Client: We have a nanobody and the protein it should bind, a putative inner membrane protein from Salmonella enterica, possibly one domain of it. Residues are counted sequentially along each chain, not by an antibody scheme.
Target sequence: MLSLTPDALNLSGNDFFKFWVSGNQRDKLRAGVYLLGVEDATENKLWCGYALFKTLTLNELVYVSLKNKTNEELSSRAAELIINKLIEYPCNI
Starting nanobody: DVQLQESGGGLVQAGGSLRLSCAASGSIASILDIGWWRQAPGKEREFVARIYSSGTKQLADSVKGRFTISIDSAENTLALQMNRLKPEDTAVYYCFAVLDGQYWGQGTQVTVSS

Predicted starting complex, target first:
Amino acid sequence: MLSLTPDALNLSGNDFFKFWVSGNQRDKLRAGVYLLGVEDATENKLWCGYALFKTLTLNELVYVSLKNKTNEELSSRAAELIINKLIEYPCNI
Amino acid sequence: DVQLQESGGGLVQAGGSLRLSCAASGSIASILDIGWWRQAPGKEREFVARIYSSGTKQLADSVKGRFTISIDSAENTLALQMNRLKPEDTAVYYCFAVLDGQYWGQGTQVTVSS
Repeated sequence: MLSLTPDALNLSGNDFFKFWVSGNQRDKLRAGVYLLGVEDATENKLWCGYALFKTLTLNELVYVSLKNKTNEELSSRAAELIINKLIEYPCNI
Repeated sequence: DVQLQESGGGLVQAGGSLRLSCAASGSIASILDIGWWRQAPGKEREFVARIYSSGTKQLADSVKGRFTISIDSAENTLALQMNRLKPEDTAVYYCFAVLDGQYWGQGTQVTVSS
């Protein structure tokens, strides 16, 4: 029996962060597009930051959040880790 | 849809305690985050405490050691135990949850007299 879970195909936080901080331009681009995709899919529904942050500032907040996590904490899905930081900024404040 | 209803606010003397409750109606199985924000007169709404779906808790520095956040999933309620209250804790306290969108309660007034 294949040992697959619903999350088996998702990018881990470890791999996402490795690509994001890589010296390899292709890996950086892939991580950047992934991050923007998560932000686009969830903005104005789960969190709001457009009025408060430029994209670069928002990405820096996510970067600091992930940089401070242990390898064990980064074993979760990258999207989950990103969303958990973004939802700290609710709409309608 | 989820609706949030706060209760337990009131007037208390400095040094006293209050326990706020937030009842959630509807499905909360997919909660990403649930917690408390507060707004004092003339100020912006500010974060107080939250629980992520993982069970990890976060509290604002101004309330650490005095406030405790907990959730009773069987009763679909969130609680905020507030001890050693100070006049600067005076505010309307809002329950807040993120699921498939954002949900705010109507707020409950907490007033701490000197």
Where does the nanobody sit?

Consultant: On a patch of the target built from helix residues E80, I83, N84, K85, I87 and E88 and loop residues K45, L46, W47, P90, C91 and I93. It is greasy in the middle, with charges around it. In the starting model, the binder's D33 and V98 lie against the target's I87, Y52 contacts N84 and I87 and hydrogen-bonds to E88, and R50 rests on E88. W37 and F96 cover P90, while Q102 hydrogen-bonds to the backbone of L46 and C91. Structures and effects alike are computed from models of the interface, not measured, so real binding remains unknown.

Client: Step 1 is L99G in CDR3, with the starting design as the reference. What happens?

Consultant: Computed binding stays about level, so the reference is unchanged. L99 only grazes the target's L46, and G99 does the same. Removing a side chain that does so little probably costs little. Q102 also picks up a hydrogen bond to the backbone of K45, with no visible benefit.

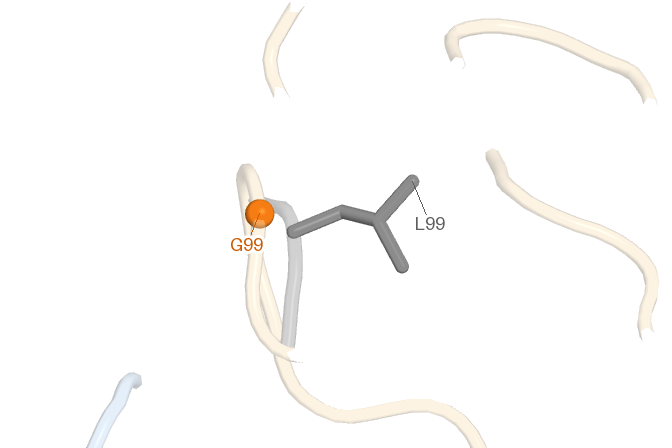
L99G, with the old side chain in gray and the new one in orange; no target residue is close enough to be drawn in blue. In every panel, a dashed line is a polar contact in that particular model; some don't hold up in repeat predictions, and the text doesn't count them.

Client: Step 2 pairs two CDR2 mutations, Y52R and Q58I. How do they fare?

Consultant: The pair underperforms the reference by a wide margin in silico and is dropped. Y52 had contacts with N84 and I87 and a hydrogen bond to E88; Q58 only brushed E88. The model no longer settles on a reliable pose, so the new contacts can't be read. Losing the tyrosine's aromatic ring may matter, but the pair doesn't separate the two effects.

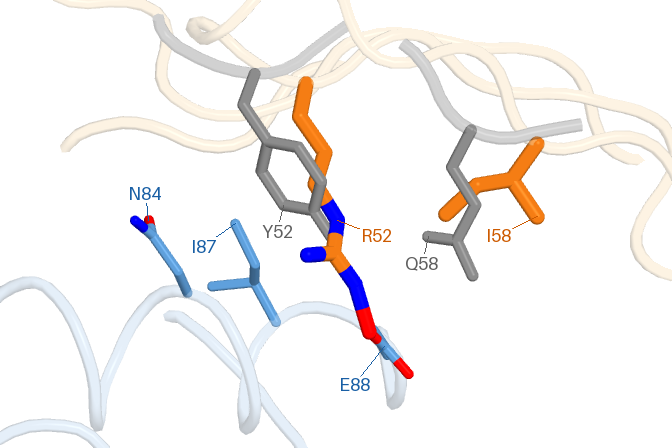
Y52R and Q58I, with the target's N84, I87 and E88.

Client: Step 3 combines L32Y in CDR1 with Q58K in CDR2. What is the effect?

Consultant: The modelled interface improves, and both mutations enter the reference. L32 made only light contact with L46, I83 and I87, whereas Y32 lies firmly against L46 and I83. K58 forms a salt bridge with E88, where Q58 had little contact. A larger aromatic on a greasy patch and a positive charge facing a negative one both make sense, though their shares of the gain are unknown.

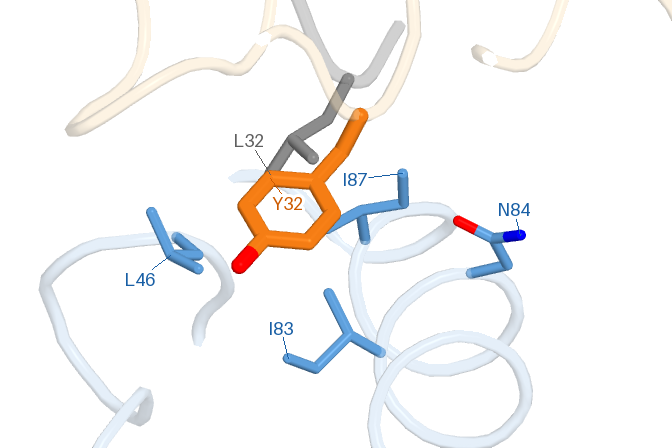
L32Y, with the target's L46, I83, N84 and I87.

Client: Step 4 changes two CDR3 neighbours, V98A and L99I. Where does that lead?

Consultant: To a large predicted loss; the reference stands. V98 fills space against L46 and I87, while L99 hardly reaches L46. No dependable pose remains to show what replaces those contacts. Alanine's smaller side chain may leave a gap, but L99I changed too, so the blame can't be assigned.

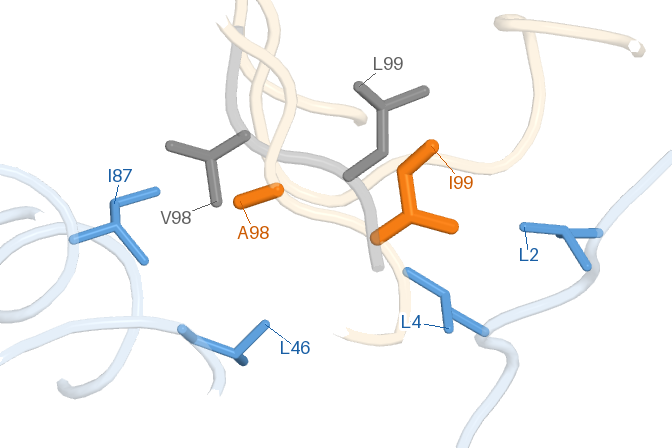
V98A and L99I, with the target's L2, L4, L46 and I87.

Client: Step 5 is D33Q in CDR1 with Y52L in CDR2. What do the predictions say?

Consultant: They expect the pair to destabilize the complex strongly, so neither mutation is kept. In the reference, D33 sits against I87 and Y52 against N84. The variant's placement is too uncertain to compare contacts. Leucine lacks tyrosine's ring and hydroxyl, a plausible cost, but D33Q can't be judged separately here.

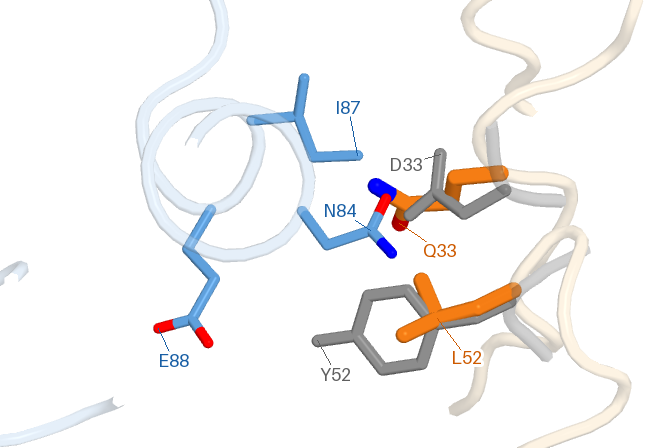
D33Q and Y52L, with the target's N84, I87 and E88.

Client: Step 6 brings R50I in CDR2 and D100Q in CDR3. How does computed binding respond?

Consultant: It goes down sharply, and the reference is retained. R50 lies along E88; D100 only skims K45 and L46. Isoleucine can't offer the positive charge that suits E88, which may explain part of the drop. The model gives no trustworthy pose, and D100Q may contribute as well.

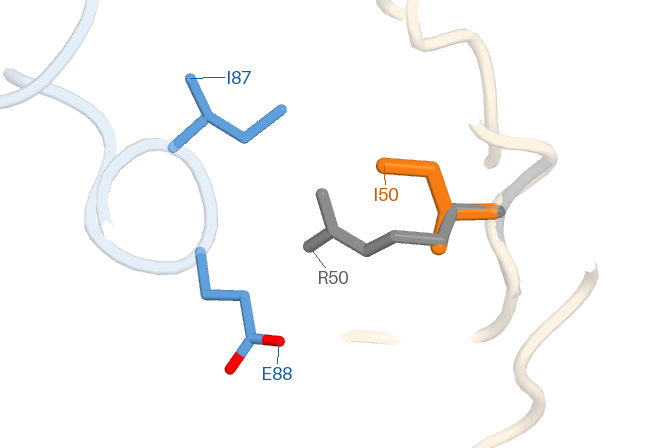
R50I laid onto the earlier design's pose, with the target's I87 and E88.

Client: Step 7 is Y32T with R50K. Does the interface gain or lose?

Consultant: It deteriorates badly in the model, so Y32 and R50 both stay. Y32 covers L46 and I83, and threonine is too small to replace that aromatic surface. Lysine keeps the positive charge at 50, so charge alone doesn't account for the result. With two changes and an unsettled pose, the cause remains open.

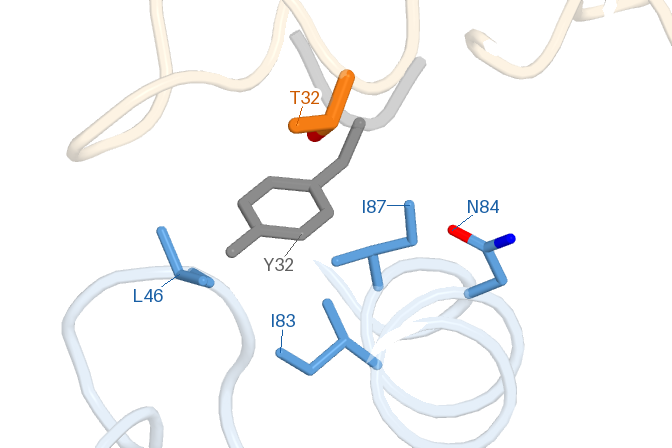
Y32T laid onto the earlier design's pose, with the target's L46, I83, N84 and I87.

Client: Step 8 stays within CDR2: R50N and Y52F. What is the outcome?

Consultant: A large predicted loss, leaving the reference as it was. R50 had its contact with E88, and Y52 its contact with N84. Asparagine removes a positive charge and phenylalanine a hydroxyl, so polar partners may be missed. The pose is again unreliable, and neither mutation can be singled out.

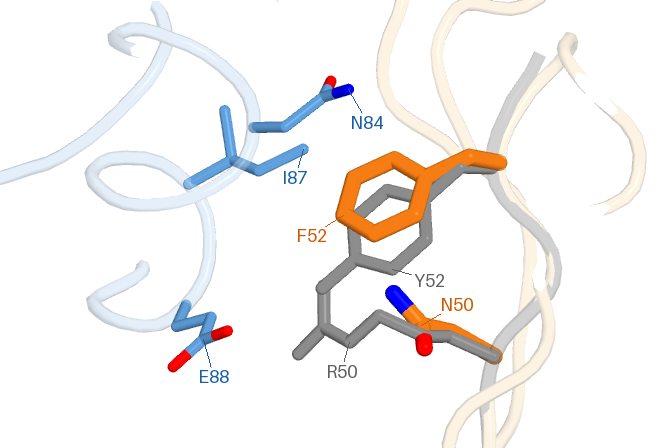
R50N and Y52F laid onto the earlier design's pose, with the target's N84, I87 and E88.

Client: Step 9 pairs S53R with K57I, also in CDR2. How does it compare?

Consultant: It outperforms the reference in silico, and both mutations carry forward. S53 had a hydrogen bond to E80; R53 makes a salt bridge with it, a natural match of opposite charges. Position 57 has no steady target contact before or after, so any contribution from K57I is unexplained. The gain comes even though Q102 loses its hydrogen bond to the backbone of L46.

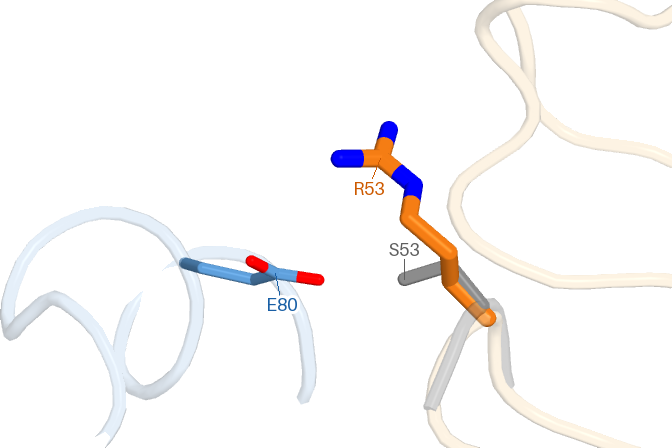
S53R, with the target's E80.

Client: Step 10 places L99H and G101R in CDR3. What changes?

Consultant: The pair is predicted to destabilize the complex, and the reference holds. Both positions still make only slight contact, 99 with L46 and 101 with K45 and L46. Arginine near the target's K45 puts like charges close together, a possible cost. Q102 rearranges its hydrogen bonds with K45 and L46, but that doesn't rescue the result.

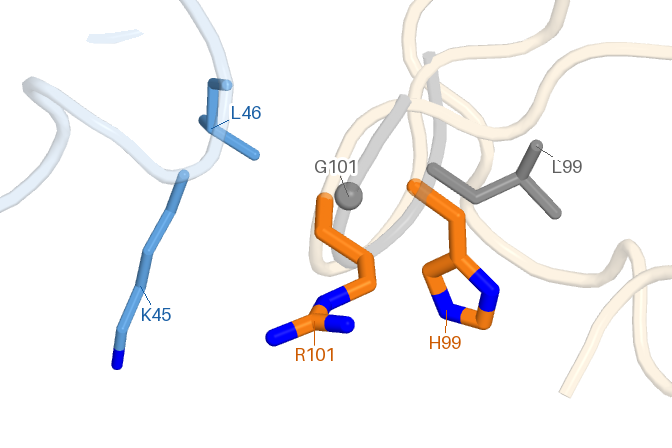
L99H and G101R, with the target's K45 and L46.

Client: Step 11 is Y52L alone. What does it do?

Consultant: Computed binding falls far below the reference, so Y52 remains. Y52 touches N84 and hydrogen-bonds to E88; L52 has no steady target contact. R50 now forms a salt bridge with E88, and Q102 regains a bond to the L46 backbone, yet neither makes up the loss. Leucine offers no ring or hydroxyl, the likeliest reason. This single change also shows that Y52L could by itself account for a fall as large as step 5's.

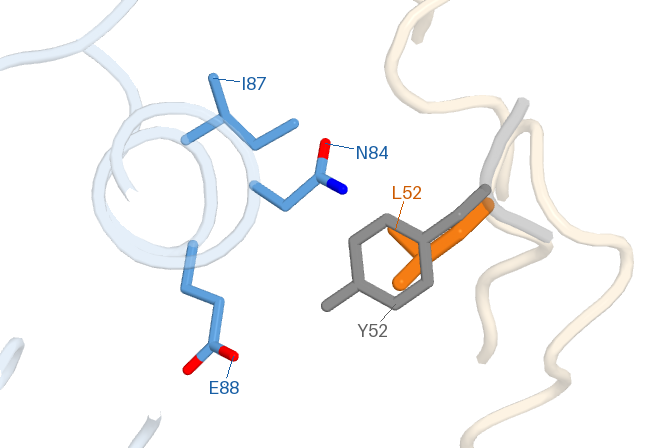
Y52L, with the target's N84, I87 and E88.

Client: Step 12 is Y52F with G101D. Where does it land?

Consultant: Far below the reference in the predictions; neither mutation is adopted. F52 keeps the contact with N84 but loses the hydrogen bond to E88. D101 gains a salt bridge with K45, where G101 had only light contact. The missing hydroxyl may outweigh that new charge pair, though G101D could carry a cost of its own.

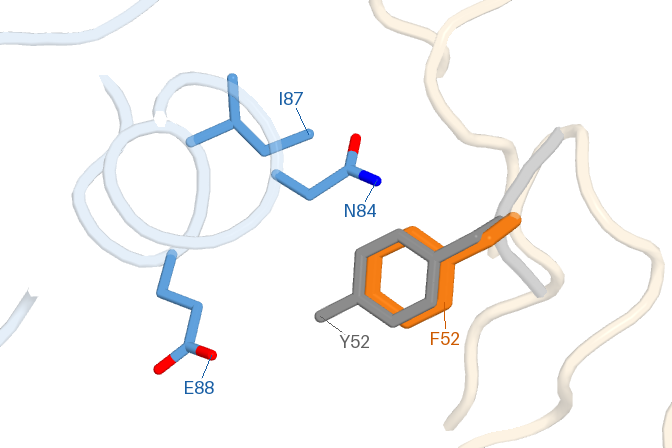
Y52F, with the target's N84, I87 and E88.

Client: Step 13 is V98I in CDR3. What is the verdict?

Consultant: The modelled interface deteriorates, so V98 stays. Both side chains lie against L46 and I87, so the listed contacts don't explain the loss. Isoleucine is slightly larger, and a snug fit could be disturbed, but that is only an inference.

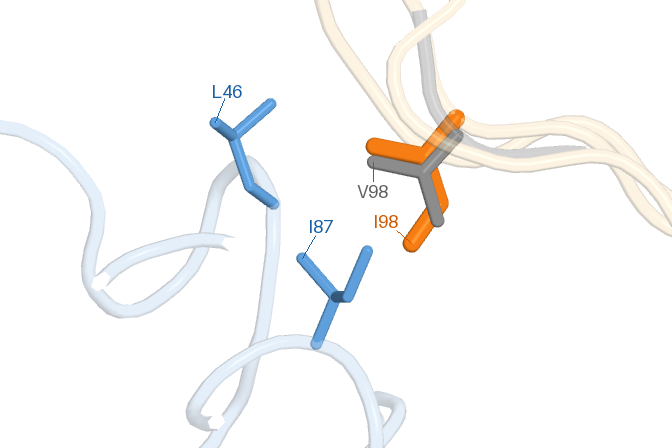
V98I, with the target's L46 and I87.

Client: Step 14 is D33S in CDR1. Which way does it go?

Consultant: It is predicted to stabilize the complex, and S33 joins the reference. D33 rests on I87, while the smaller S33 makes only slight contact. Q102 also loses its contact with P90, so the gain doesn't come from more contact. Taking a negative charge away from a greasy residue is a reasonable explanation.

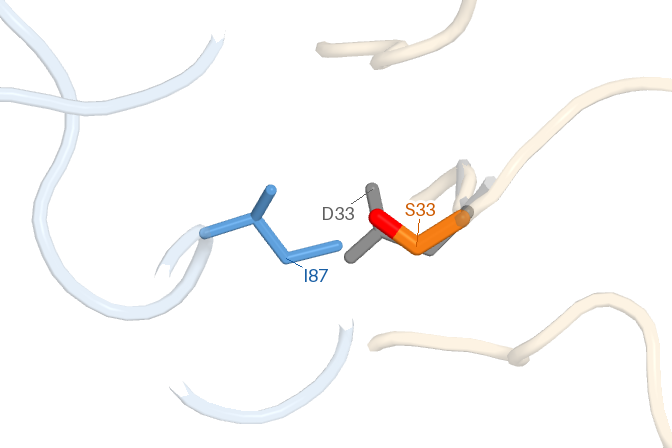
D33S, with the target's I87.

Client: Step 15 is V98Y. What follows?

Consultant: A large loss in silico, and V98 is retained. Valine sits compactly against L46 and I87; tyrosine is much bigger and may not fit there. The model finds no reliable pose, so its actual contacts are unknown.

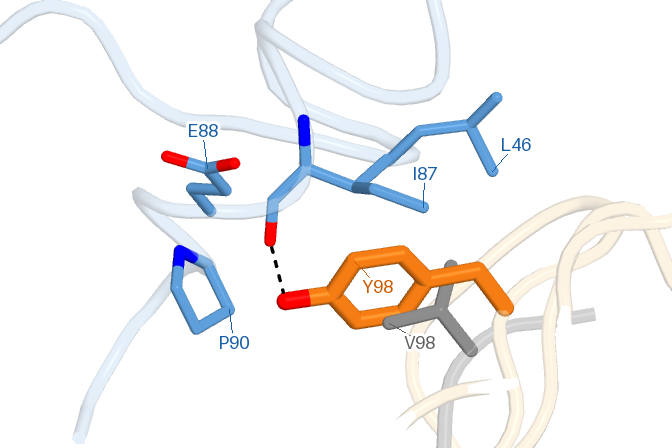
V98Y, with the target's L46, I87, E88 and P90.

Client: Step 16 is R50N with Q102S. How does that pair do?

Consultant: It is predicted to bind much more weakly than the reference, which stands. N50 loses R50's contact with E88. Q102 hydrogen-bonds to the backbone of K45 and C91, while the shorter S102 bonds only to that of L46. New contacts from R45, Y52 and W104 don't compensate. Both replacements plausibly reach less far, but their costs can't be separated.

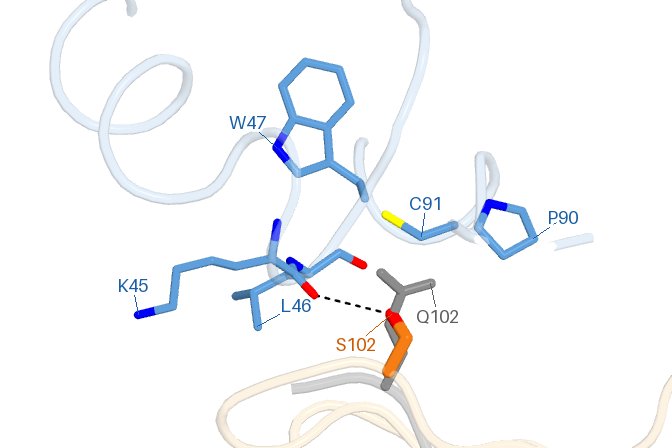
Q102S, with the target's K45, L46, W47, P90 and C91.

Client: Which design is best overall?

Consultant: The reference from step 14, carrying L32Y, D33S, S53R, K57I and Q58K. It far outperforms the starting design in silico, and its modelled interface is confident.
Best design: DVQLQESGGGLVQAGGSLRLSCAASGSIASIYSIGWWRQAPGKEREFVARIYRSGTIKLADSVKGRFTISIDSAENTLALQMNRLKPEDTAVYYCFAVLDGQYWGQGTQVTVSS

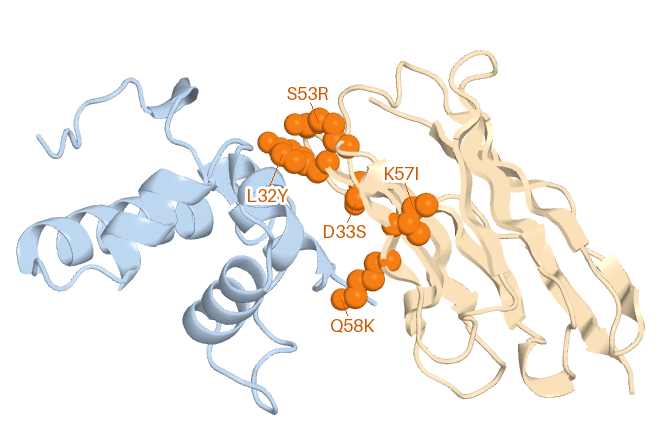
The whole final complex, with the target in pale blue, the binder in pale orange and the side chains that differ from the start as orange spheres.

Client: What does this target want from a binder?

Consultant: The predictions favor a greasy, aromatic core with positive charge at its rim. At 98, valine suits L46 and I87: isoleucine and tyrosine each lose alone, and alanine loses in a pair. Position 32 favors tyrosine over L46 and I83, though its gain came with Q58K and its loss with R50K. W37, F96 and W104 cover P90 in the final model but were never varied.

Tyrosine at 52 has the clearest support, since leucine alone costs a great deal; arginine and phenylalanine also fail, but only in pairs. Around it, arginine at 53 pairs with E80 and lysine at 58 with E88, both from paired gains. K58 also sits near the target's K85, a like charge to watch. Keep arginine at 50 beside E88: isoleucine, lysine and asparagine all appear in losing pairs, so the advice is cautious.

At 33, small, uncharged serine is favored over aspartate beside I87. Glutamine at 102 is worth keeping for its bonds to the target's backbone, though serine was tried only alongside R50N. Position 99 tolerates glycine but offers little, and neither charge tried at 101 helped its pair. Above all, avoid oversized side chains at 98, loss of the tyrosine at 52, and trading a core contact for a new charge pair at the edge.